Mutating a minibinder against a GAF domain-containing protein

The target was a GAF domain-containing protein.

Target sequence: MHDELPSGIQEMIDGLRLNTSSDFCGLACLNGTMLRWKYTSGASNERVKRMEMRPGQDLVGTALRTGRTARSDAQSTGEHTPGRCPLMLAERLVSAIAVPVFQEGSVPGAVLLVGSRLPCTFSPDMVRQTEQVALHLQPKVFG

Starting minibinder: MLKEEIKELAKKLAKKPTPVEVYALFDVDGKEYFLYAFPDNGKFKVYVWADDDDGDGNLENSNISDDAAEAVLKILRKALQ

Co-folded model of the target and the binder:
Amino acid sequence: MHDELPSGIQEMIDGLRLNTSSDFCGLACLNGTMLRWKYTSGASNERVKRMEMRPGQDLVGTALRTGRTARSDAQSTGEHTPGRCPLMLAERLVSAIAVPVFQEGSVPGAVLLVGSRLPCTFSPDMVRQTEQVALHLQPKVFG
Amino acid sequence: MLKEEIKELAKKLAKKPTPVEVYALFDVDGKEYFLYAFPDNGKFKVYVWADDDDGDGNLENSNISDDAAEAVLKILRKALQ
Repeated sequence: MHDELPSGIQEMIDGLRLNTSSDFCGLACLNGTMLRWKYTSGASNERVKRMEMRPGQDLVGTALRTGRTARSDAQSTGEHTPGRCPLMLAERLVSAIAVPVFQEGSVPGAVLLVGSRLPCTFSPDMVRQTEQVALHLQPKVFG
Repeated sequence: MLKEEIKELAKKLAKKPTPVEVYALFDVDGKEYFLYAFPDNGKFKVYVWADDDDGDGNLENSNISDDAAEAVLKILRKALQ
């Protein structure tokens, strides 16, 4: 039995990327109507953390709007698949899932994104792991 | 100069009846750039970051080459159509 606990948000983000064998993991927080990517793992550079991004009709915007996990991967095709968000383009991600992180009152206040630079399918287990991390992030981000 | 042309194009984009958000990744002179431009409070903001840039991306403070500025103009002009 391993009893090591995550000590911070960055460690949780790093762990999720490694445990899902993904190329990128990031946590973006809302400030008004704009998102900032405050924590990243596997980023090609640090520029995206210095800019504001607007959630649109894209993957991240869909997760925030619906309050549900949104995905753009090899199994999600057709007209109803959310488009790539600005972060995905900046980091050259072609497959991703975005999971809302709720603040008090069941309102999304952040988004956790896991992505790959190669086409892939995120398994139900990987989606569940990402959703569990999003739940654990709530008190650390908002608490 | 080319930055002034970008500013004039941004003014036209700000006046579009349907909001336009533009983001693009492009390579110029061995550097990768990320363009992010969007409507905000009646204006159209334009940010450009090179992959080695540690600044805020503000066009006025950026030291982008003429070739990079031409690429930005081309992308934004297409968005105006």

All structures and binding effects described here were computed predictions, not measurements.

The first trial, F34I, came out behind the starting binder in the prediction. On the binder's second strand, F34 had rested against the target's R47, M51, P86, L89 and A90. The mutant could not be placed reliably, but a smaller, branched side chain probably covered this largely nonpolar patch less well than a flat ring.

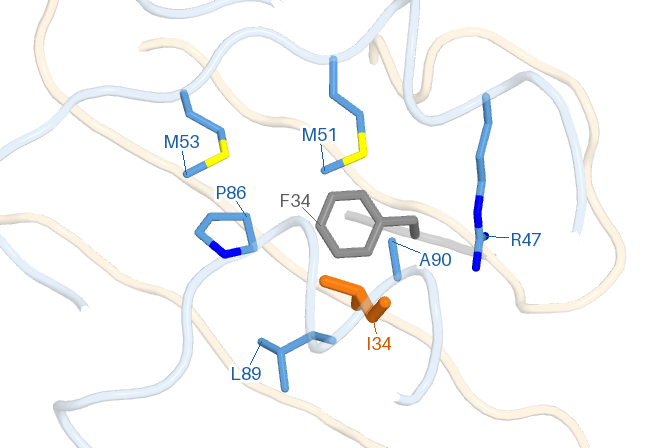
F34I beside target M51, P86, L89 and A90, with the old side chain in gray, the new one in orange and target residues in blue. The close-ups each come from a single predicted structure, whose polar contacts are dashed; only those that persist from model to model count as bonds in the text.

L25Q, on the first strand, also came out behind. The leucine had lain against target L89 and R92, and the glutamine variant had no dependable binding pose. A polar amide may have been a poor partner for the hydrocarbon parts of those side chains.

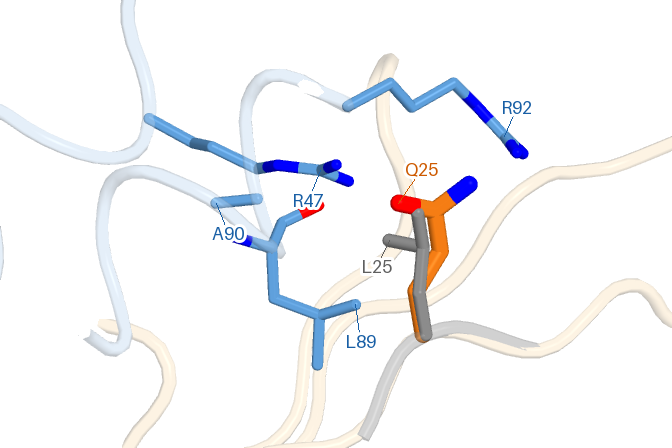
L25Q laid onto the earlier design's pose, near target L89 and R92.

Trial 3 combined E21R/Y36K and fell far behind. Binder E21 had only grazed target R54, whereas Y36 had packed against target M53 and P86 and hydrogen-bonded to the backbone of R54. The new contacts were uncertain. Losing the ring and adding positive charge near an arginine were both plausible costs, but the two mutations were not tested separately.

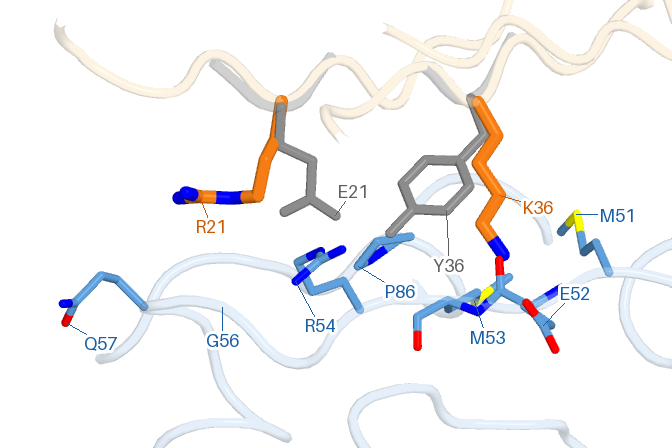
E21R/Y36K laid onto the earlier design's pose, near target M53, R54 and P86.

F38M, on the second strand, came out ahead in the prediction and became the parent sequence for the following trials. Both side chains touched target M34, so the contacts alone did not explain the gain. Flexible methionine may have settled against it more easily than a rigid ring.

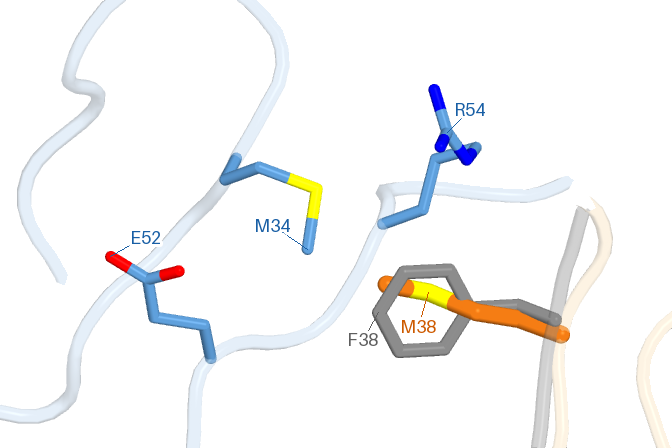
F38M with target M34, E52 and R54.

In trial 5, L25A landed far behind the parent sequence. No trustworthy pose emerged, but alanine's methyl group was probably too short to reach target L89 and R92 as leucine had. Together with L25Q, this suggested that both size and nonpolar character mattered here.

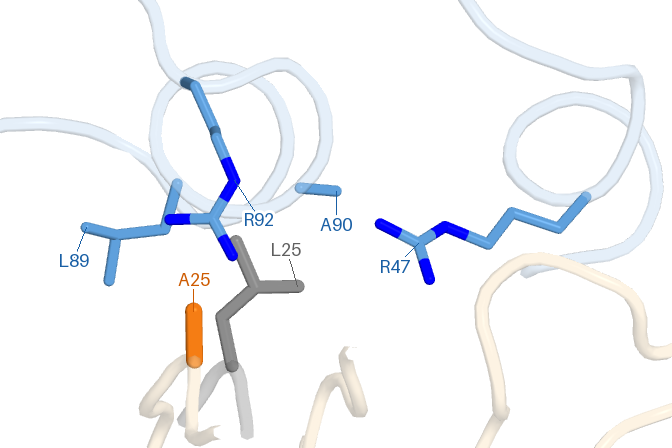
L25A near target L89 and R92.

F34L came out far behind as well. The ring's contacts around target M51, P86 and L89 gave way to an uncertain interface. Like isoleucine, leucine kept the position hydrophobic, which implied that the patch favored something more, probably the breadth of an aromatic ring.

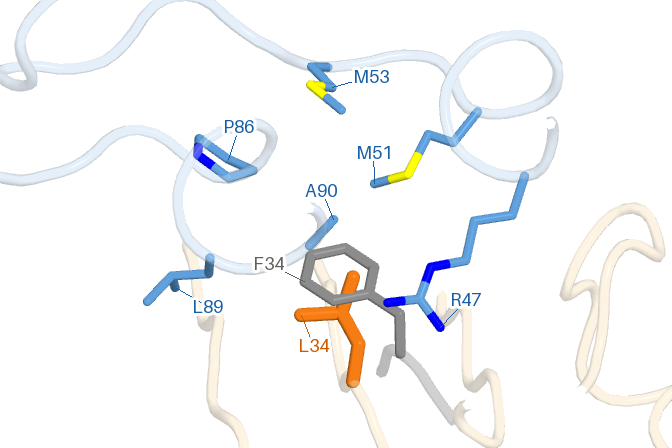
F34L among target R47, M51, P86, L89 and A90.

Trial 7, E21Q, came out ahead and was carried forward. In the parent sequence, this first-strand glutamate sat close to another negative charge, target D58. Glutamine instead lay against target R54 and hydrogen-bonded to its backbone. The amide likely helped by removing a repulsion and supplying a hydrogen-bond donor at almost the same size.

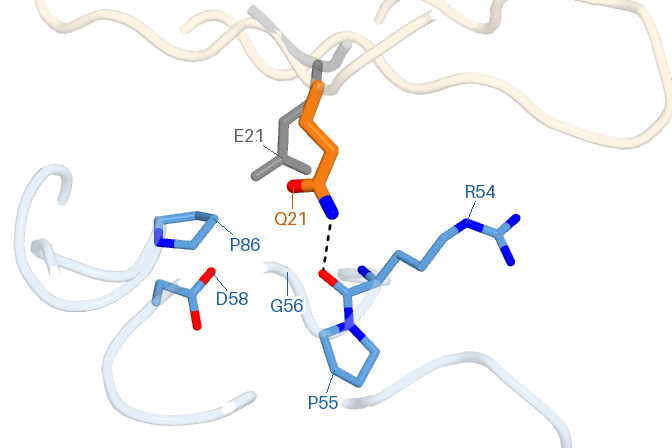
E21Q near target R54 and D58.

P39A moved ahead in the prediction too, joining F38M and E21Q in the parent sequence. The proline's backbone had hydrogen-bonded to target R54, while alanine made no lasting contact. On the third strand, however, binder K45 gained a salt bridge to target E52, and binder Y47 met target M51 and hydrogen-bonded to the E52 backbone. In exchange, binder L25 lost touch with target R92, and binder E32 and W49 lost polar links to target R47. Removing proline's constraint from the second strand may have let the sheet sit differently on the target.

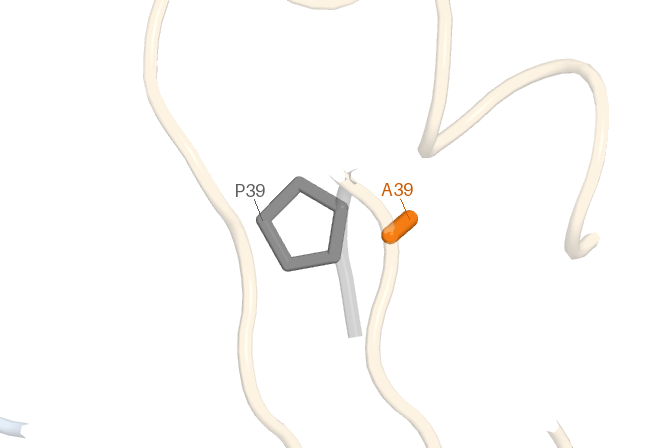
P39A, with no target residue close enough to be drawn.

Trial 9 repeated F34L in this updated background, and it again finished far behind. Phenylalanine had still covered target M51, P86, L89 and A90, and the leucine variant had no reliable placement. The gains elsewhere had apparently not made the ring dispensable.

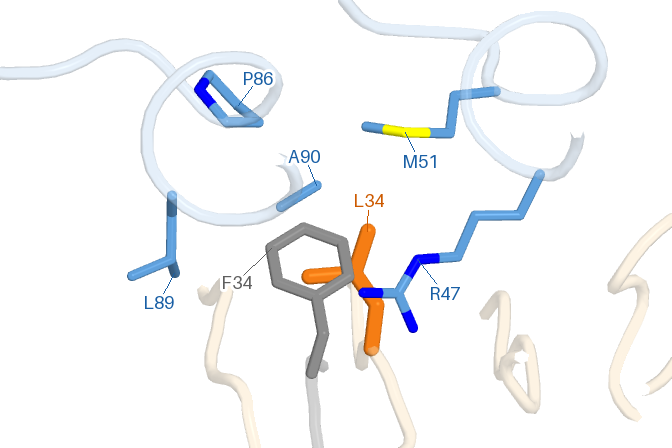
F34L in the updated binder, with target M51, P86, L89 and A90.

The pair A39P/D40W came out behind. Proline restored its backbone hydrogen bond to target R54, but binder D40's salt bridge to that arginine was replaced by a glancing touch from tryptophan. Other contacts shifted too, with binder E32 regaining its salt bridge to target R47 and binder D51 losing one to target R92. Undoing the favorable P39A probably contributed, leaving the tryptophan's own effect unclear.

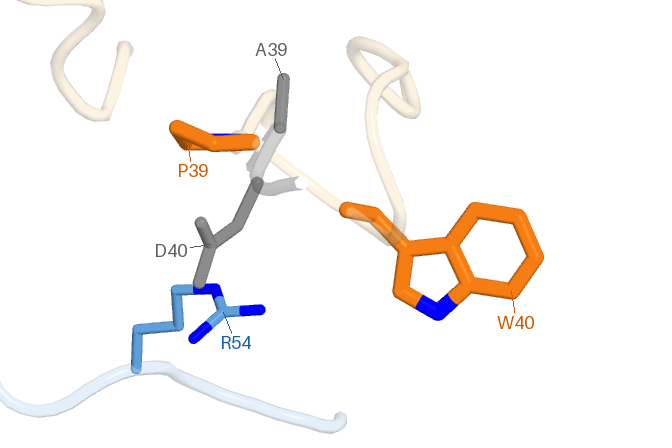
A39P/D40W beside target R54.

With Y23F/Y47H, the design dropped far behind. On the first strand, phenylalanine kept Y23's packing against target C85, P86 and L89, but lacked the hydroxyl that had bonded to the backbone of target R84. Histidine held neither of Y47's contacts, with target M51 and the E52 backbone. Either loss, or both, could have accounted for the result.

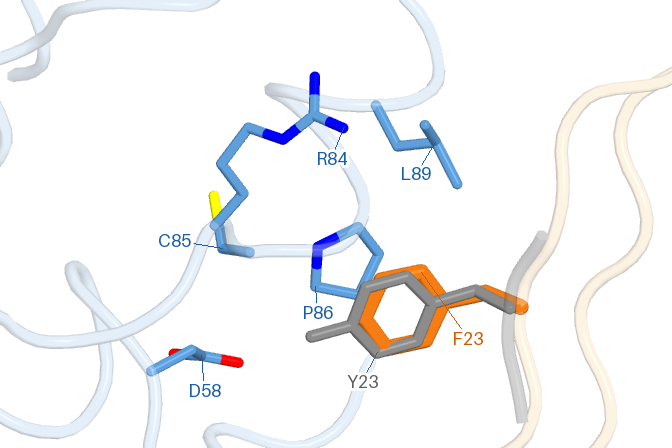
Y23F with target R84, C85, P86 and L89.

Trial 12 made the single mutation Y23E, which came out far behind in the prediction. Glutamate still touched target P86 and L89, but lost C85 and the hydrogen bond to R84. The salt bridge from binder D51 to target R92 also disappeared, as it had in the previous trial. Tyrosine seemed to suit this site by offering a broad packing surface tipped with a hydrogen-bond donor, and a carboxylate offered neither.

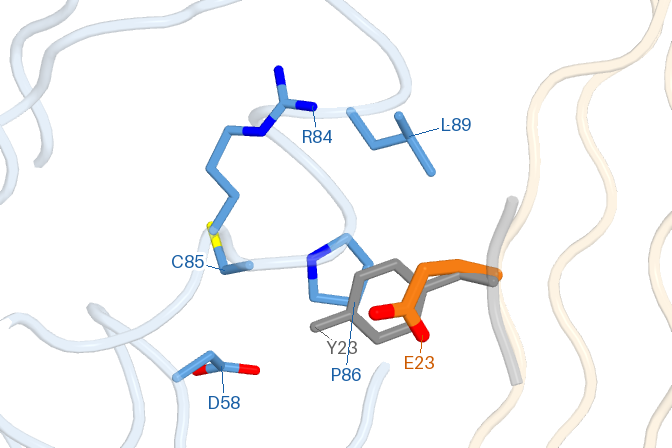
Y23E with target R84, C85, P86 and L89.

L25S/W49D trailed the parent sequence by a wide margin. Serine still touched target L89, but on the third strand, W49's packing against target R47, V48 and M51 gave way to a backbone hydrogen bond with R47. Binder D51 also gained a backbone hydrogen bond with target N45. These polar links apparently could not make up for the lost nonpolar bulk, though the cost could not be divided between the mutations.

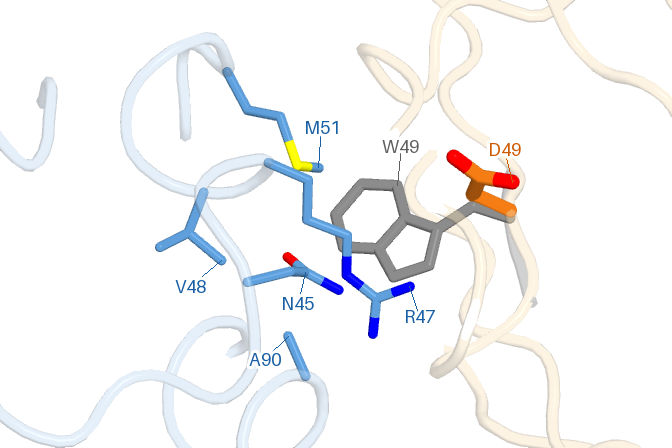
W49D near target N45, R47, V48 and M51.

D52F, in a binder loop, came out behind. Neither side chain made a persistent contact with the target, so the interface offered no explanation. An exposed hydrophobic ring may simply have suited the loop less well than aspartate.

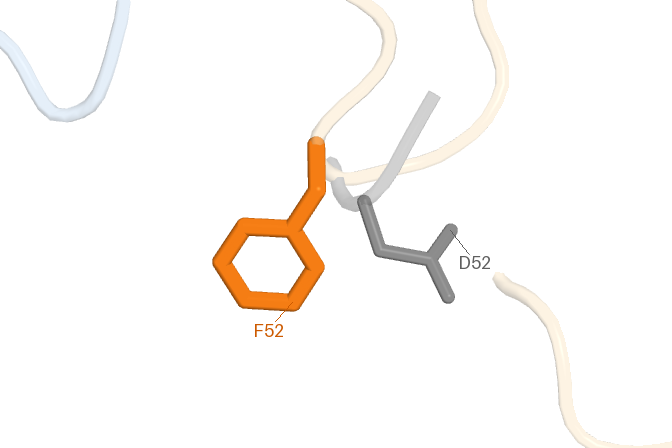
D52F, with no target residue near enough to appear.

Another loop mutation, P19E, finished behind in the prediction. Glutamate kept proline's contact with target R54 and added a salt bridge to it. Elsewhere, binder F34 regained contact with target R47, while binder Y47 lost its hydrogen bond to target E52. That loss, or a loop loosened by removing proline, may have outweighed the new charge pair.

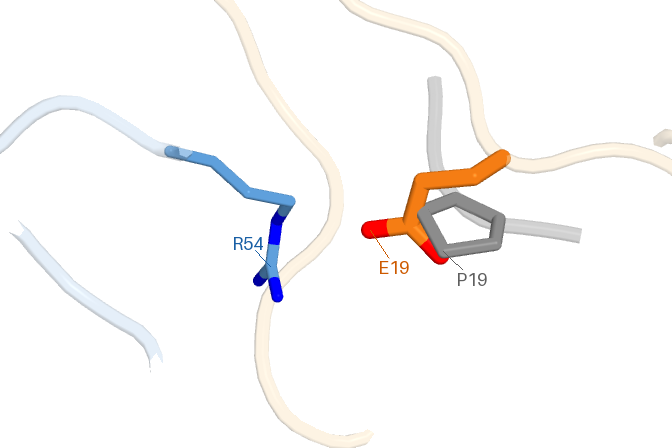
P19E beside target R54.

A50Q came out about level with the parent sequence and was not kept. Both residues only brushed target R47 from the third strand, so the longer side chain seemed to add little.

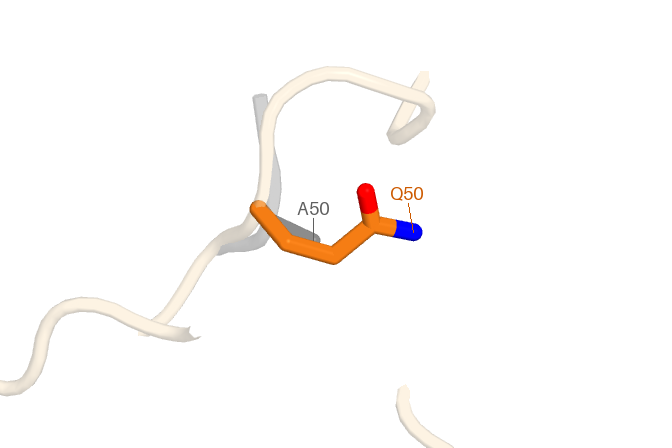
A50Q, with no target residue within drawing distance.

Trial 17, A37V/D40W, came out ahead, and both second-strand mutations were kept. Position 37 had no stable target contact before or after. Tryptophan traded D40's salt bridge with target R54 for packing against both M34 and R54, while binder M38 reached target M53 and binder L25 regained target R92. Tryptophan had made much less contact in trial 10, so its fit may have depended on having alanine at 39 or valine at 37. Valine also tends to favor strands, and neither mutation could be credited alone.

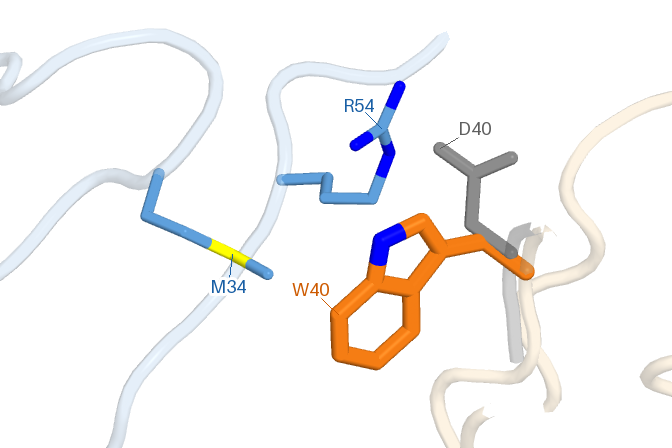
D40W with target M34 and R54.

The best design overall carried E21Q/A37V/F38M/P39A/D40W. It came out far ahead of the starting binder in the prediction, with a confidently modelled interface.

Final sequence: MLKEEIKELAKKLAKKPTPVQVYALFDVDGKEYFLYVMAWNGKFKVYVWADDDDGDGNLENSNISDDAAEAVLKILRKALQ

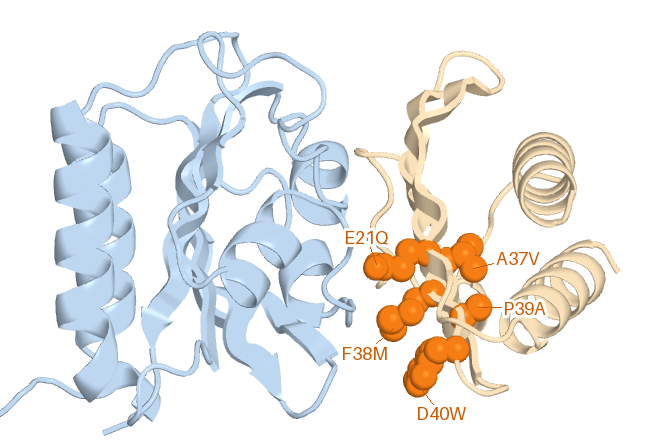
The whole final complex, with the target in pale blue, the binder in pale orange and side chains that differ from the start as orange spheres.

Against this target, the predictions favored a sheet presenting large aromatic and nonpolar side chains to the surface around target M51, P86 and L89. Binder F34 appeared to need its ring, L25 its hydrophobic bulk, and Y23 its combination of packing and hydrogen bonding. Binder Y36 and Y47 likewise paired packing with bonds to the target backbone, and W49 covered target R47, V48 and M51, although these three were only mutated alongside other positions.

Near target M34, R54 and D58, the predictions favored a neutral amide at binder position 21, flexible methionine at 38, alanine over proline at 39, and valine at 37 together with tryptophan at 40. Salt bridges from binder E32 and D51 to target R92, and from binder K45 to target E52, accompanied this packing but were never tested directly. The predictions argued against shrinking the central side chains or making them charged, placing an acid beside target D58, and replacing binder P19 with glutamate or D52 with phenylalanine in the loops.